The target is a YcfA family protein from Halobacteria, possibly a single domain of it: MAKGTFSGKEIVKVMVNSGIYEWDRTNGDHAILRWEPPADHDSDARTVPVPLHDEVNMGTLRSIAEQAGAKDFDEFCAWIKRNR

The starting binder is an antibody Fv with a heavy and a light chain: VH: QVQLVQSGAEVKKPGSSVKVSCKASGGTFGRSYVSWVRQAPGQGLEWMGRINLYSRTTNYAQKFQGRVTITADESTSTAYMELSSLRSEDTAVYYCASNDPNEDLPPGTLSIWGQGTMVTVSS VL: DIQMTQSPSSLSASVGDRVTITCRASQGIGFMLAWYQQKPGKAPKLLIYDASSLHTGVPSRFSGSGSGTDFTFTISSLQPEDIATYYCQQGSGRRYTFGGGTKVEIK

Co-folded model of the target and the binder:
Amino acid sequence: MAKGTFSGKEIVKVMVNSGIYEWDRTNGDHAILRWEPPADHDSDARTVPVPLHDEVNMGTLRSIAEQAGAKDFDEFCAWIKRNR
Amino acid sequence: QVQLVQSGAEVKKPGSSVKVSCKASGGTFGRSYVSWVRQAPGQGLEWMGRINLYSRTTNYAQKFQGRVTITADESTSTAYMELSSLRSEDTAVYYCASNDPNEDLPPGTLSIWGQGTMVTVSS
Amino acid sequence: DIQMTQSPSSLSASVGDRVTITCRASQGIGFMLAWYQQKPGKAPKLLIYDASSLHTGVPSRFSGSGSGTDFTFTISSLQPEDIATYYCQQGSGRRYTFGGGTKVEIK
């Protein structure tokens, strides 16, 4: 819901600790997260920039969820909240 | 509490290889990374590489690329580090390190360490 | 690989002194910096993660700060049991790097 529900630290921690995403590099104040599909998978690799701010606004959070391949934004947020 | 237990000390000749094991005891590694870090006598810590236990992807420090191989056996909760073409400069204590899966720690942090394995390379 | 420049390489201080150690990364690493304590013959012990968060059980006299490329580790009042070598470590990507270490001794 409201802006500032998650920090960049929390988002990166949850995504990388899931084992699904790798922290590929840091570019300025962004963590660049990467998912590579299995060789026989019919999906493109995903690159997910996550700003390392104390408060990630809702628009940016929706963009992160979309780039991460989330089908349901509310479920993505619930996943972050459960694991932060 | 998870403890990392490493294999015993080894004495090796130049040009040979060494394979050190690291077993998670009292639990498992979970989905953490397992890193290998060495320390030559009187010197600092040197990160060698890691394995992602979920994806099995490995990443190695540039210095060791081509000489180090890190593997893991999920069924035994054991990680391995093999270093080839040994030289006297490879004499060091070799540590495995990871995060305790029961702690909620960020990636890139090494909260649990093995006791270390001394590898001596001499002619 | 990202270079971590840690300074000083050694220092000597009295009990009760404030001790400061710095690390500089060759490129931005966000907040992904940890500090370790190592005593002779022992494995390193995690003190601080995420640049400034104290690991469980670590005394509050230890602290860390910084982000980006410049990081500082502080012992507010040095105690005899703090004689050790301290290392910073960046974990902001696929490959980690330790600083060169700082040996802390009591005068």

The site includes the target's helical residues Lys9, Lys13, Val16 and Asn17, a loop from Gly19 to Tyr21, and a strand carrying Glu22, Trp23 and Asp24. Residues are numbered sequentially along each chain, without an antibody numbering scheme, and binder residues are marked heavy or light.

All structures and outcomes here are computed, and none is measured in a lab. Each mutant is made from and compared with the best design so far, called the reference.

## Mutant 1: heavy Asp104 to Asn

Heavy Asp104, in CDR-H3, forms a salt bridge with target Lys13. Does changing it to Asn improve predicted binding?

Prediction: Yes, and this mutant becomes the reference.

Asn104 hydrogen-bonds to target Lys13 through its own backbone, and also to the backbone of target Asn83. Light Ser92 loses its backbone hydrogen bonds to target Trp23 and Thr26. Unlike Asp, an Asn side chain can donate hydrogen bonds, which may suit the target's C-terminal end.

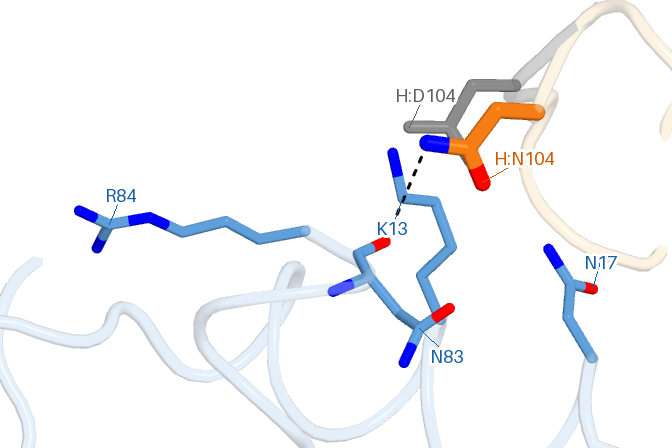
Heavy Asp104 to Asn near target Lys13, Asn17, Asn83 and Arg84, with the old side chain gray, the new one orange and target residues blue. Each close-up shows one of several predicted models, with close polar atoms joined by dashes; only those that persist from model to model count as bonds in the text.

## Mutant 2: light Ile29 to Val

Light Ile29, in CDR-L1, only grazes target Thr26. In which direction does Val push predicted binding?

Prediction: Nowhere; it stays about the same, and the reference is unchanged.

Val29 makes no lasting contact with the target. Trimming so marginal a side chain probably costs little.

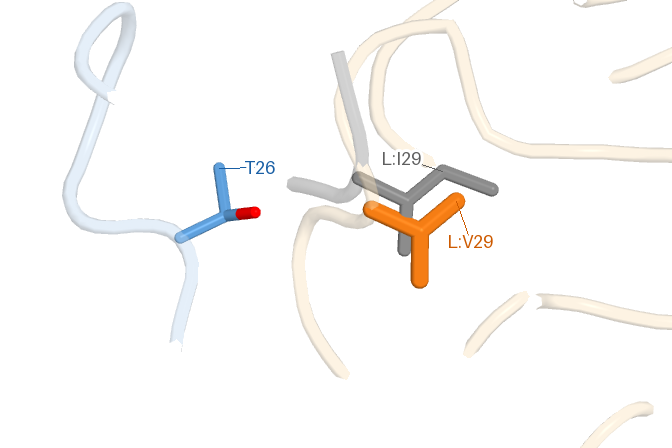
Light Ile29 to Val, with target Thr26.

## Mutant 3: light Arg94 to Gln

Light Arg94, in CDR-L3, lies against target Glu22 and Asp24, forms a salt bridge with Asp24 and pairs backbones with Trp23. Is predicted binding impaired by Gln here?

Prediction: Yes, impaired, so Arg stays.

Gln94 touches and hydrogen-bonds to target Asp24, but the other contacts are gone. This acidic strand seems to prefer a long, positive side chain.

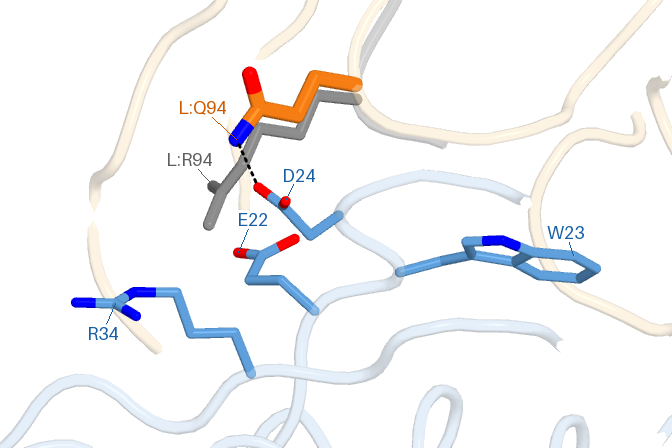
Light Arg94 to Gln, with target Glu22, Trp23, Asp24 and Arg34.

## Mutant 4: light Ser92 to Asp

Light Ser92, in CDR-L3, now just brushes target Trp23 and Thr26. Is Asp likely to strengthen binding?

Prediction: No, it probably weakens it, and Ser stays.

Asp92 hydrogen-bonds to both residues, and heavy Asn104 gains a bond to target Asn17. However, light Arg94 loses its backbone pairing with target Trp23, heavy Arg31 its bond to target Ser18, and heavy Pro107 its contact with target Lys13. These losses may outweigh the gains.

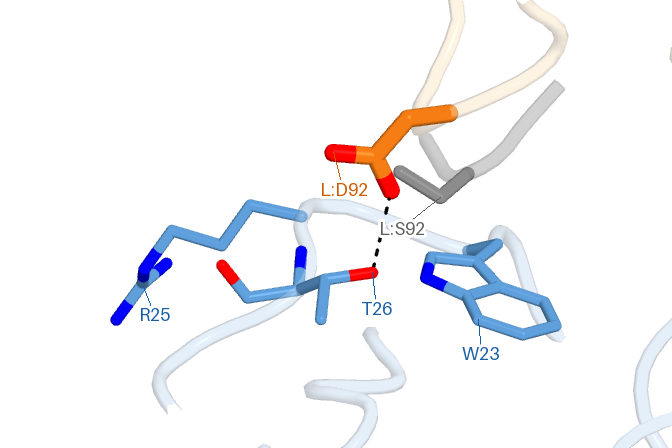
Light Ser92 to Asp, with target Trp23, Arg25 and Thr26.

## Mutant 5: heavy Pro106 to Arg

Heavy Pro106, in CDR-H3, rests against target Lys13. Does Arg reduce the binder's predicted affinity?

Prediction: Yes, affinity seems to fall sharply. Pro stays.

The mutant cannot be placed reliably on the target, so there are no new contacts to read. Proline's compact, rigid ring may shape the loop, and a positive charge beside Lys13 could add repulsion.

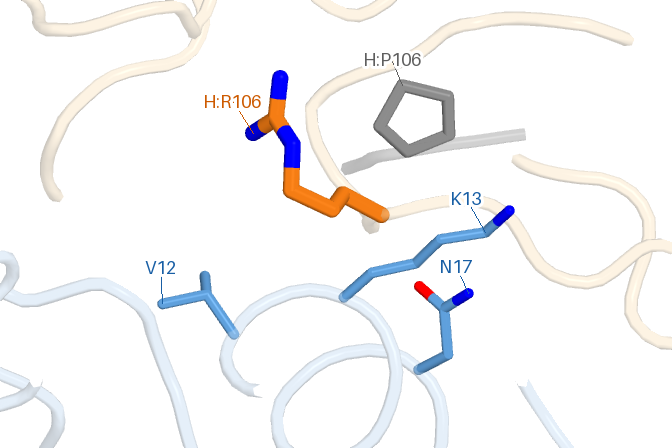
Heavy Pro106 to Arg, with target Val12, Lys13 and Asn17.

## Mutant 6: heavy Tyr33 to His

Heavy Tyr33, in CDR-H1, touches target Val16 and Glu22 and hydrogen-bonds to Glu22. Does His improve predicted binding?

Prediction: No, it makes binding far worse, and the reference stands.

No convincing complex emerges. His can form hydrogen bonds, but it may be too short to reach the partners available here.

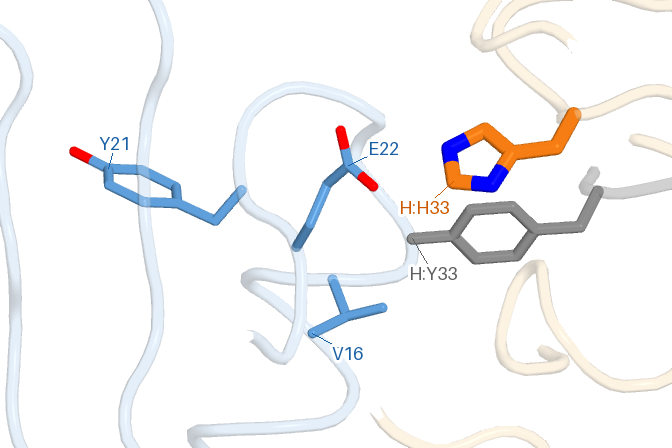
Heavy Tyr33 to His, with target Val16, Tyr21 and Glu22.

## Mutant 7: heavy Pro106 to Trp

In which direction does predicted binding move when heavy Pro106, lying against target Lys13, becomes Trp?

Prediction: Steeply downward, so the mutation is dropped.

The binder's position on the target becomes uncertain. Trp is uncharged, which suggests that bulk or the loss of proline's rigidity is enough to cause trouble.

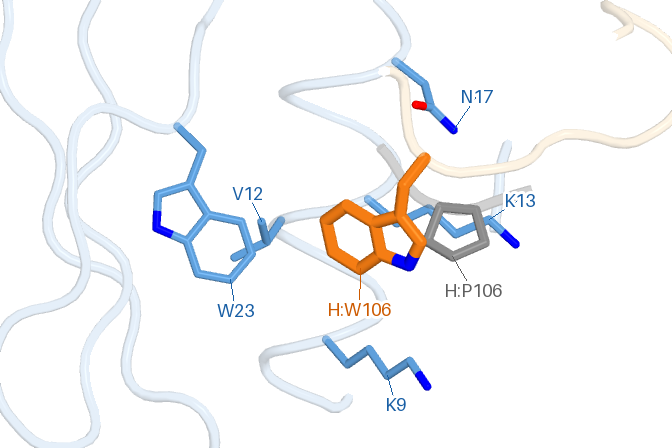
Heavy Pro106 to Trp, with target Lys9, Val12, Lys13, Asn17 and Trp23.

## Mutant 8: heavy Asn104 to Arg

Heavy Asn104 hydrogen-bonds to target Lys13 and the backbone of target Asn83. Is predicted binding impaired by Arg?

Prediction: Yes, severely. Asn stays.

No dependable binding arrangement is found. Target Lys13, Arg82 and Arg84 make this neighborhood positive, so a long side chain of the same charge is probably repelled.

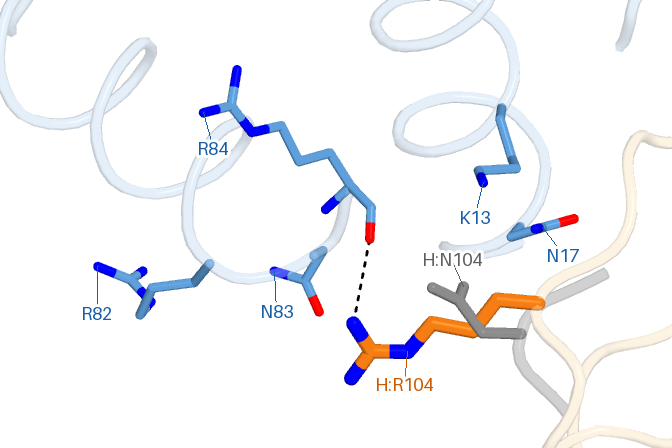
Heavy Asn104 to Arg, with target Lys13, Asn17, Arg82, Asn83 and Arg84.

## Mutant 9: heavy Pro107 to Ala

Heavy Pro107, in CDR-H3, sits against target Lys13 and Val16. Is Ala likely to strengthen binding?

Prediction: Yes, and by a large margin. This mutant becomes the reference.

Ala107 hydrogen-bonds through its backbone to target Asn17. Proline lacks a backbone NH, so supplying one plausibly explains the gain. Heavy Tyr33 also trades its contacts with target Glu22 for a hydrogen bond to the backbone of target Val16. Light Arg94 gains a salt bridge with Glu22, while heavy Arg31 loses its bond to target Ser18.

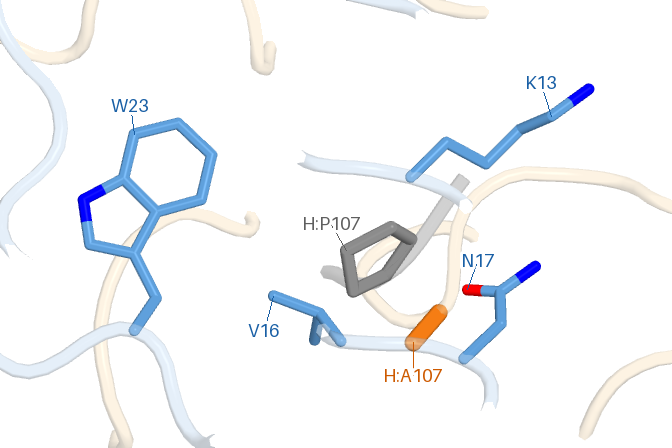
Heavy Pro107 to Ala, with target Lys13, Val16, Asn17 and Trp23.

## Mutant 10: light Asp50 to Ala

Light Asp50, in CDR-L2, lies against target Lys9. Does Ala reduce predicted affinity?

Prediction: Yes, affinity seems to decrease, and Asp stays.

Ala50 hardly reaches Lys9. Asp probably offers both contact and a favorable opposite charge, even without a modelled salt bridge.

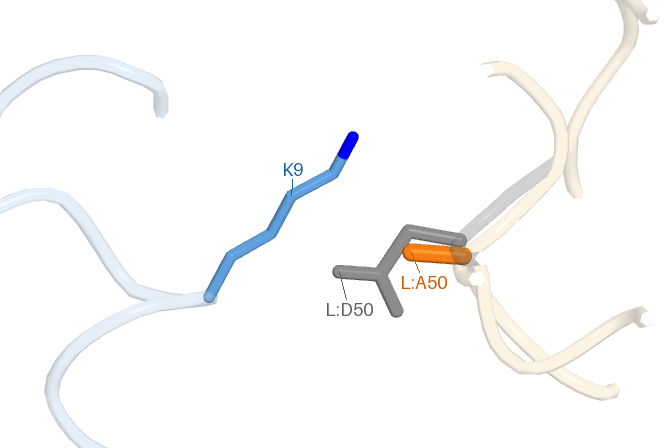
Light Asp50 to Ala, with target Lys9.

## Mutant 11: heavy Tyr33 to Ala

Heavy Tyr33 now rests on target Val16 and hydrogen-bonds to its backbone. Does Ala improve predicted binding?

Prediction: No, it makes binding much worse. The reference is unchanged.

The mutant has no well-defined position on the target. A methyl group presumably neither fills the space nor replaces the hydrogen bond.

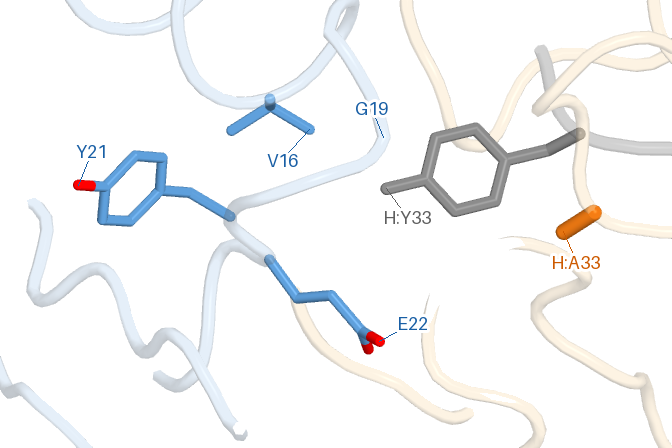
Heavy Tyr33 to Ala, with target Val16, Gly19, Tyr21 and Glu22.

## Mutant 12: light Asp50 to Tyr

In which direction is predicted binding pushed when Tyr replaces light Asp50, the neighbor of target Lys9?

Prediction: Downward, so Asp remains.

The binder shifts. Tyr50 touches target Lys13 and Val16 and hydrogen-bonds to Asn17 and the Lys13 backbone. Heavy Tyr33 leaves Val16 for target Gly19 and Glu22, and heavy Asn52 swaps its bond to Gly19 for one to target Glu36. The new contacts apparently do not repay the displacement and the lost charge.

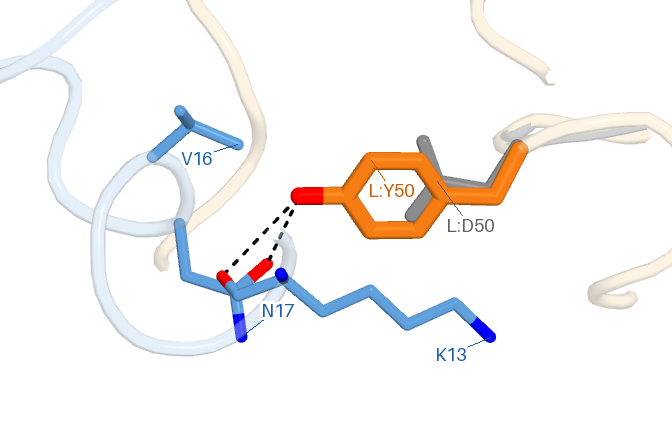
Light Asp50 to Tyr, with target Lys13, Val16 and Asn17 and the old binder laid onto the new pose.

## Mutant 13: heavy Pro106 to Phe

Heavy Pro106 still lies against target Lys13. Is predicted binding impaired by Phe?

Prediction: Yes, impaired, and Pro is kept.

Phe106 contacts target Val12, Lys13 and Trp23, but heavy Tyr33 loses its hold on target Val16. As with Arg and Trp, a large replacement for proline probably disturbs the surrounding fit.

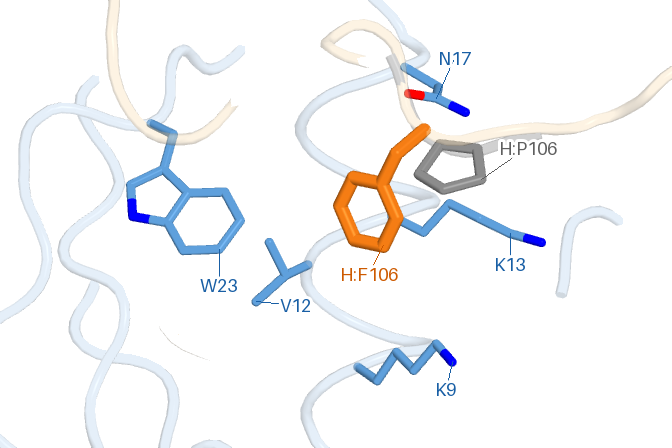
Heavy Pro106 to Phe, with target Lys9, Val12, Lys13, Asn17 and Trp23.

## Mutant 14: heavy Asn52 to Tyr

Heavy Asn52, in CDR-H2, nestles against target Gly19 and hydrogen-bonds to its backbone and to target Glu22. Is Tyr likely to strengthen binding?

Prediction: No, it probably weakens it greatly. Asn stays.

No trustworthy complex results. A ring may be too large for a spot so close to the target's backbone.

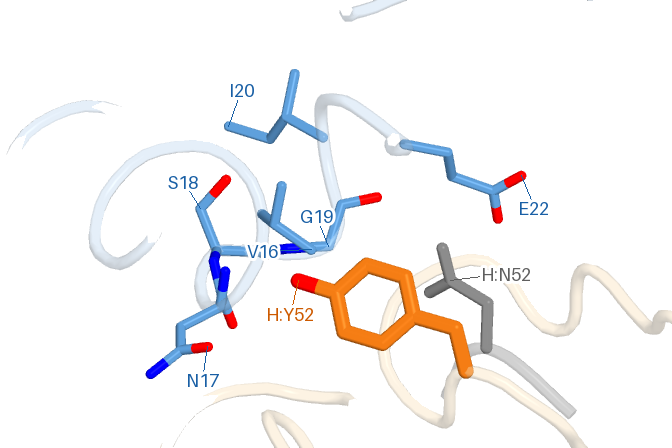
Heavy Asn52 to Tyr, with the mutant laid onto the earlier design's pose near target Val16, Gly19, Ile20 and Glu22.

## Mutant 15: heavy Tyr33 to Phe

Heavy Tyr33 touches target Val16 and bonds to its backbone. Does Phe reduce predicted affinity?

Prediction: Yes, affinity seems to drop steeply, and the mutation is discarded.

Phe33 still touches Val16 but makes no hydrogen bond. Only the hydroxyl has been removed, so a polar tip appears essential here.

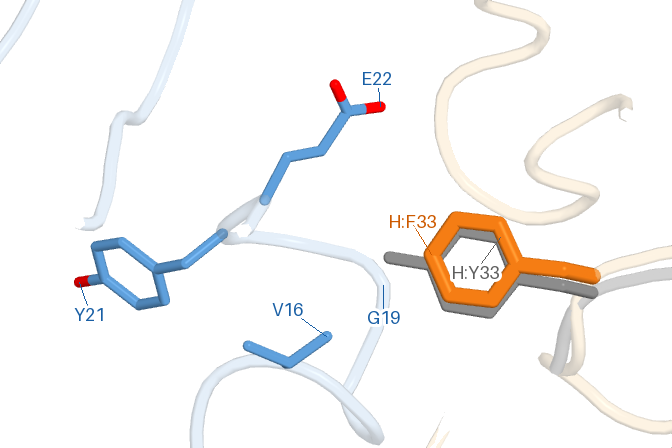
Heavy Tyr33 to Phe, with target Val16, Gly19, Tyr21 and Glu22.

## Mutant 16: heavy Asn52 to His

Heavy Asn52 hydrogen-bonds to target Glu22 and the Gly19 backbone. Does His improve predicted binding?

Prediction: No, it makes binding far worse. Asn is kept.

The mutant cannot be positioned with confidence. Even this smaller polar ring apparently cannot match the fit and bonding geometry of Asn's amide.

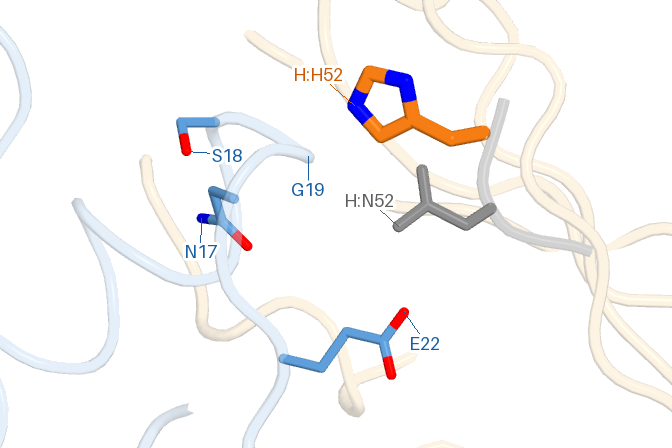
Heavy Asn52 to His, with target Asn17, Ser18, Gly19 and Glu22.

## Mutant 17: heavy Tyr33 to Arg

In which direction does predicted binding move when heavy Tyr33, which touches target Val16 and bonds to its backbone, becomes Arg?

Prediction: Upward, and this mutant becomes the reference.

Arg33 keeps both interactions and adds a hydrogen bond to the backbone of target Tyr21 and a salt bridge with target Glu22. Heavy Arg31 regains its bond to target Ser18. Light Gly93 takes over the backbone pairing with target Trp23 from light Arg94, which now touches Glu22 without a salt bridge and no longer lies against target Asp24. Reach and hydrogen-bond donation seem to matter here: Arg and Tyr offer both, whereas His, Ala and Phe do not.

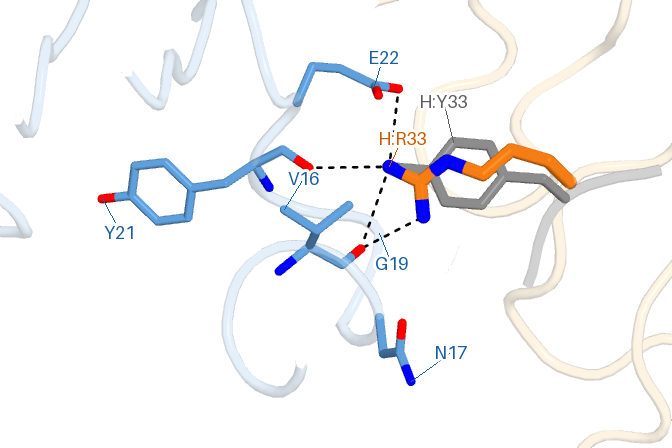
Heavy Tyr33 to Arg, with target Val16, Asn17, Gly19, Tyr21 and Glu22.

## What this target wants

The best design overall carries heavy Tyr33 to Arg, Asp104 to Asn and Pro107 to Ala. It has a confidently modelled interface and is predicted to bind far better than the starting antibody.

Its sequence is: VH: QVQLVQSGAEVKKPGSSVKVSCKASGGTFGRSRVSWVRQAPGQGLEWMGRINLYSRTTNYAQKFQGRVTITADESTSTAYMELSSLRSEDTAVYYCASNDPNENLPAGTLSIWGQGTMVTVSS VL: DIQMTQSPSSLSASVGDRVTITCRASQGIGFMLAWYQQKPGKAPKLLIYDASSLHTGVPSRFSGSGSGTDFTFTISSLQPEDIATYYCQQGSGRRYTFGGGTKVEIK

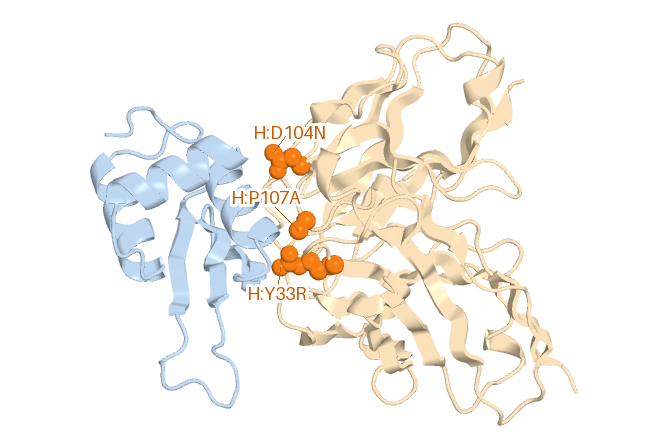
The whole final complex, with the target pale blue, the binder pale orange and side chains that differ from the start as orange spheres.

At the target's acidic strand, the predictions favor long, positive side chains. Heavy Arg33 and Arg50 pair with target Glu22, and light Arg94 with target Asp24. Heavy position 33 also needs a tip that can hydrogen-bond to the target's backbone, while heavy position 52 does best with a compact amide beside target Gly19.

Along the target's helix, they favor neutral Asn at heavy 104, rigid Pro at heavy 106, Ala with its backbone NH at heavy 107 facing target Asn17, and Asp at light 50 beside target Lys9. Heavy Tyr54 against target Gly19 and Ile20, light Phe31 against target Lys9 and Leu52, and light Met32 against target Trp23 supply packing, though no mutant tests them.

The predictions argue against Arg near target Lys13, rings at heavy 52 or 106, short or nonpolar residues at heavy 33, Asp at light 92, and removing the charge at light 50 or 94. They also disfavor gaining local contacts at the cost of established ones elsewhere.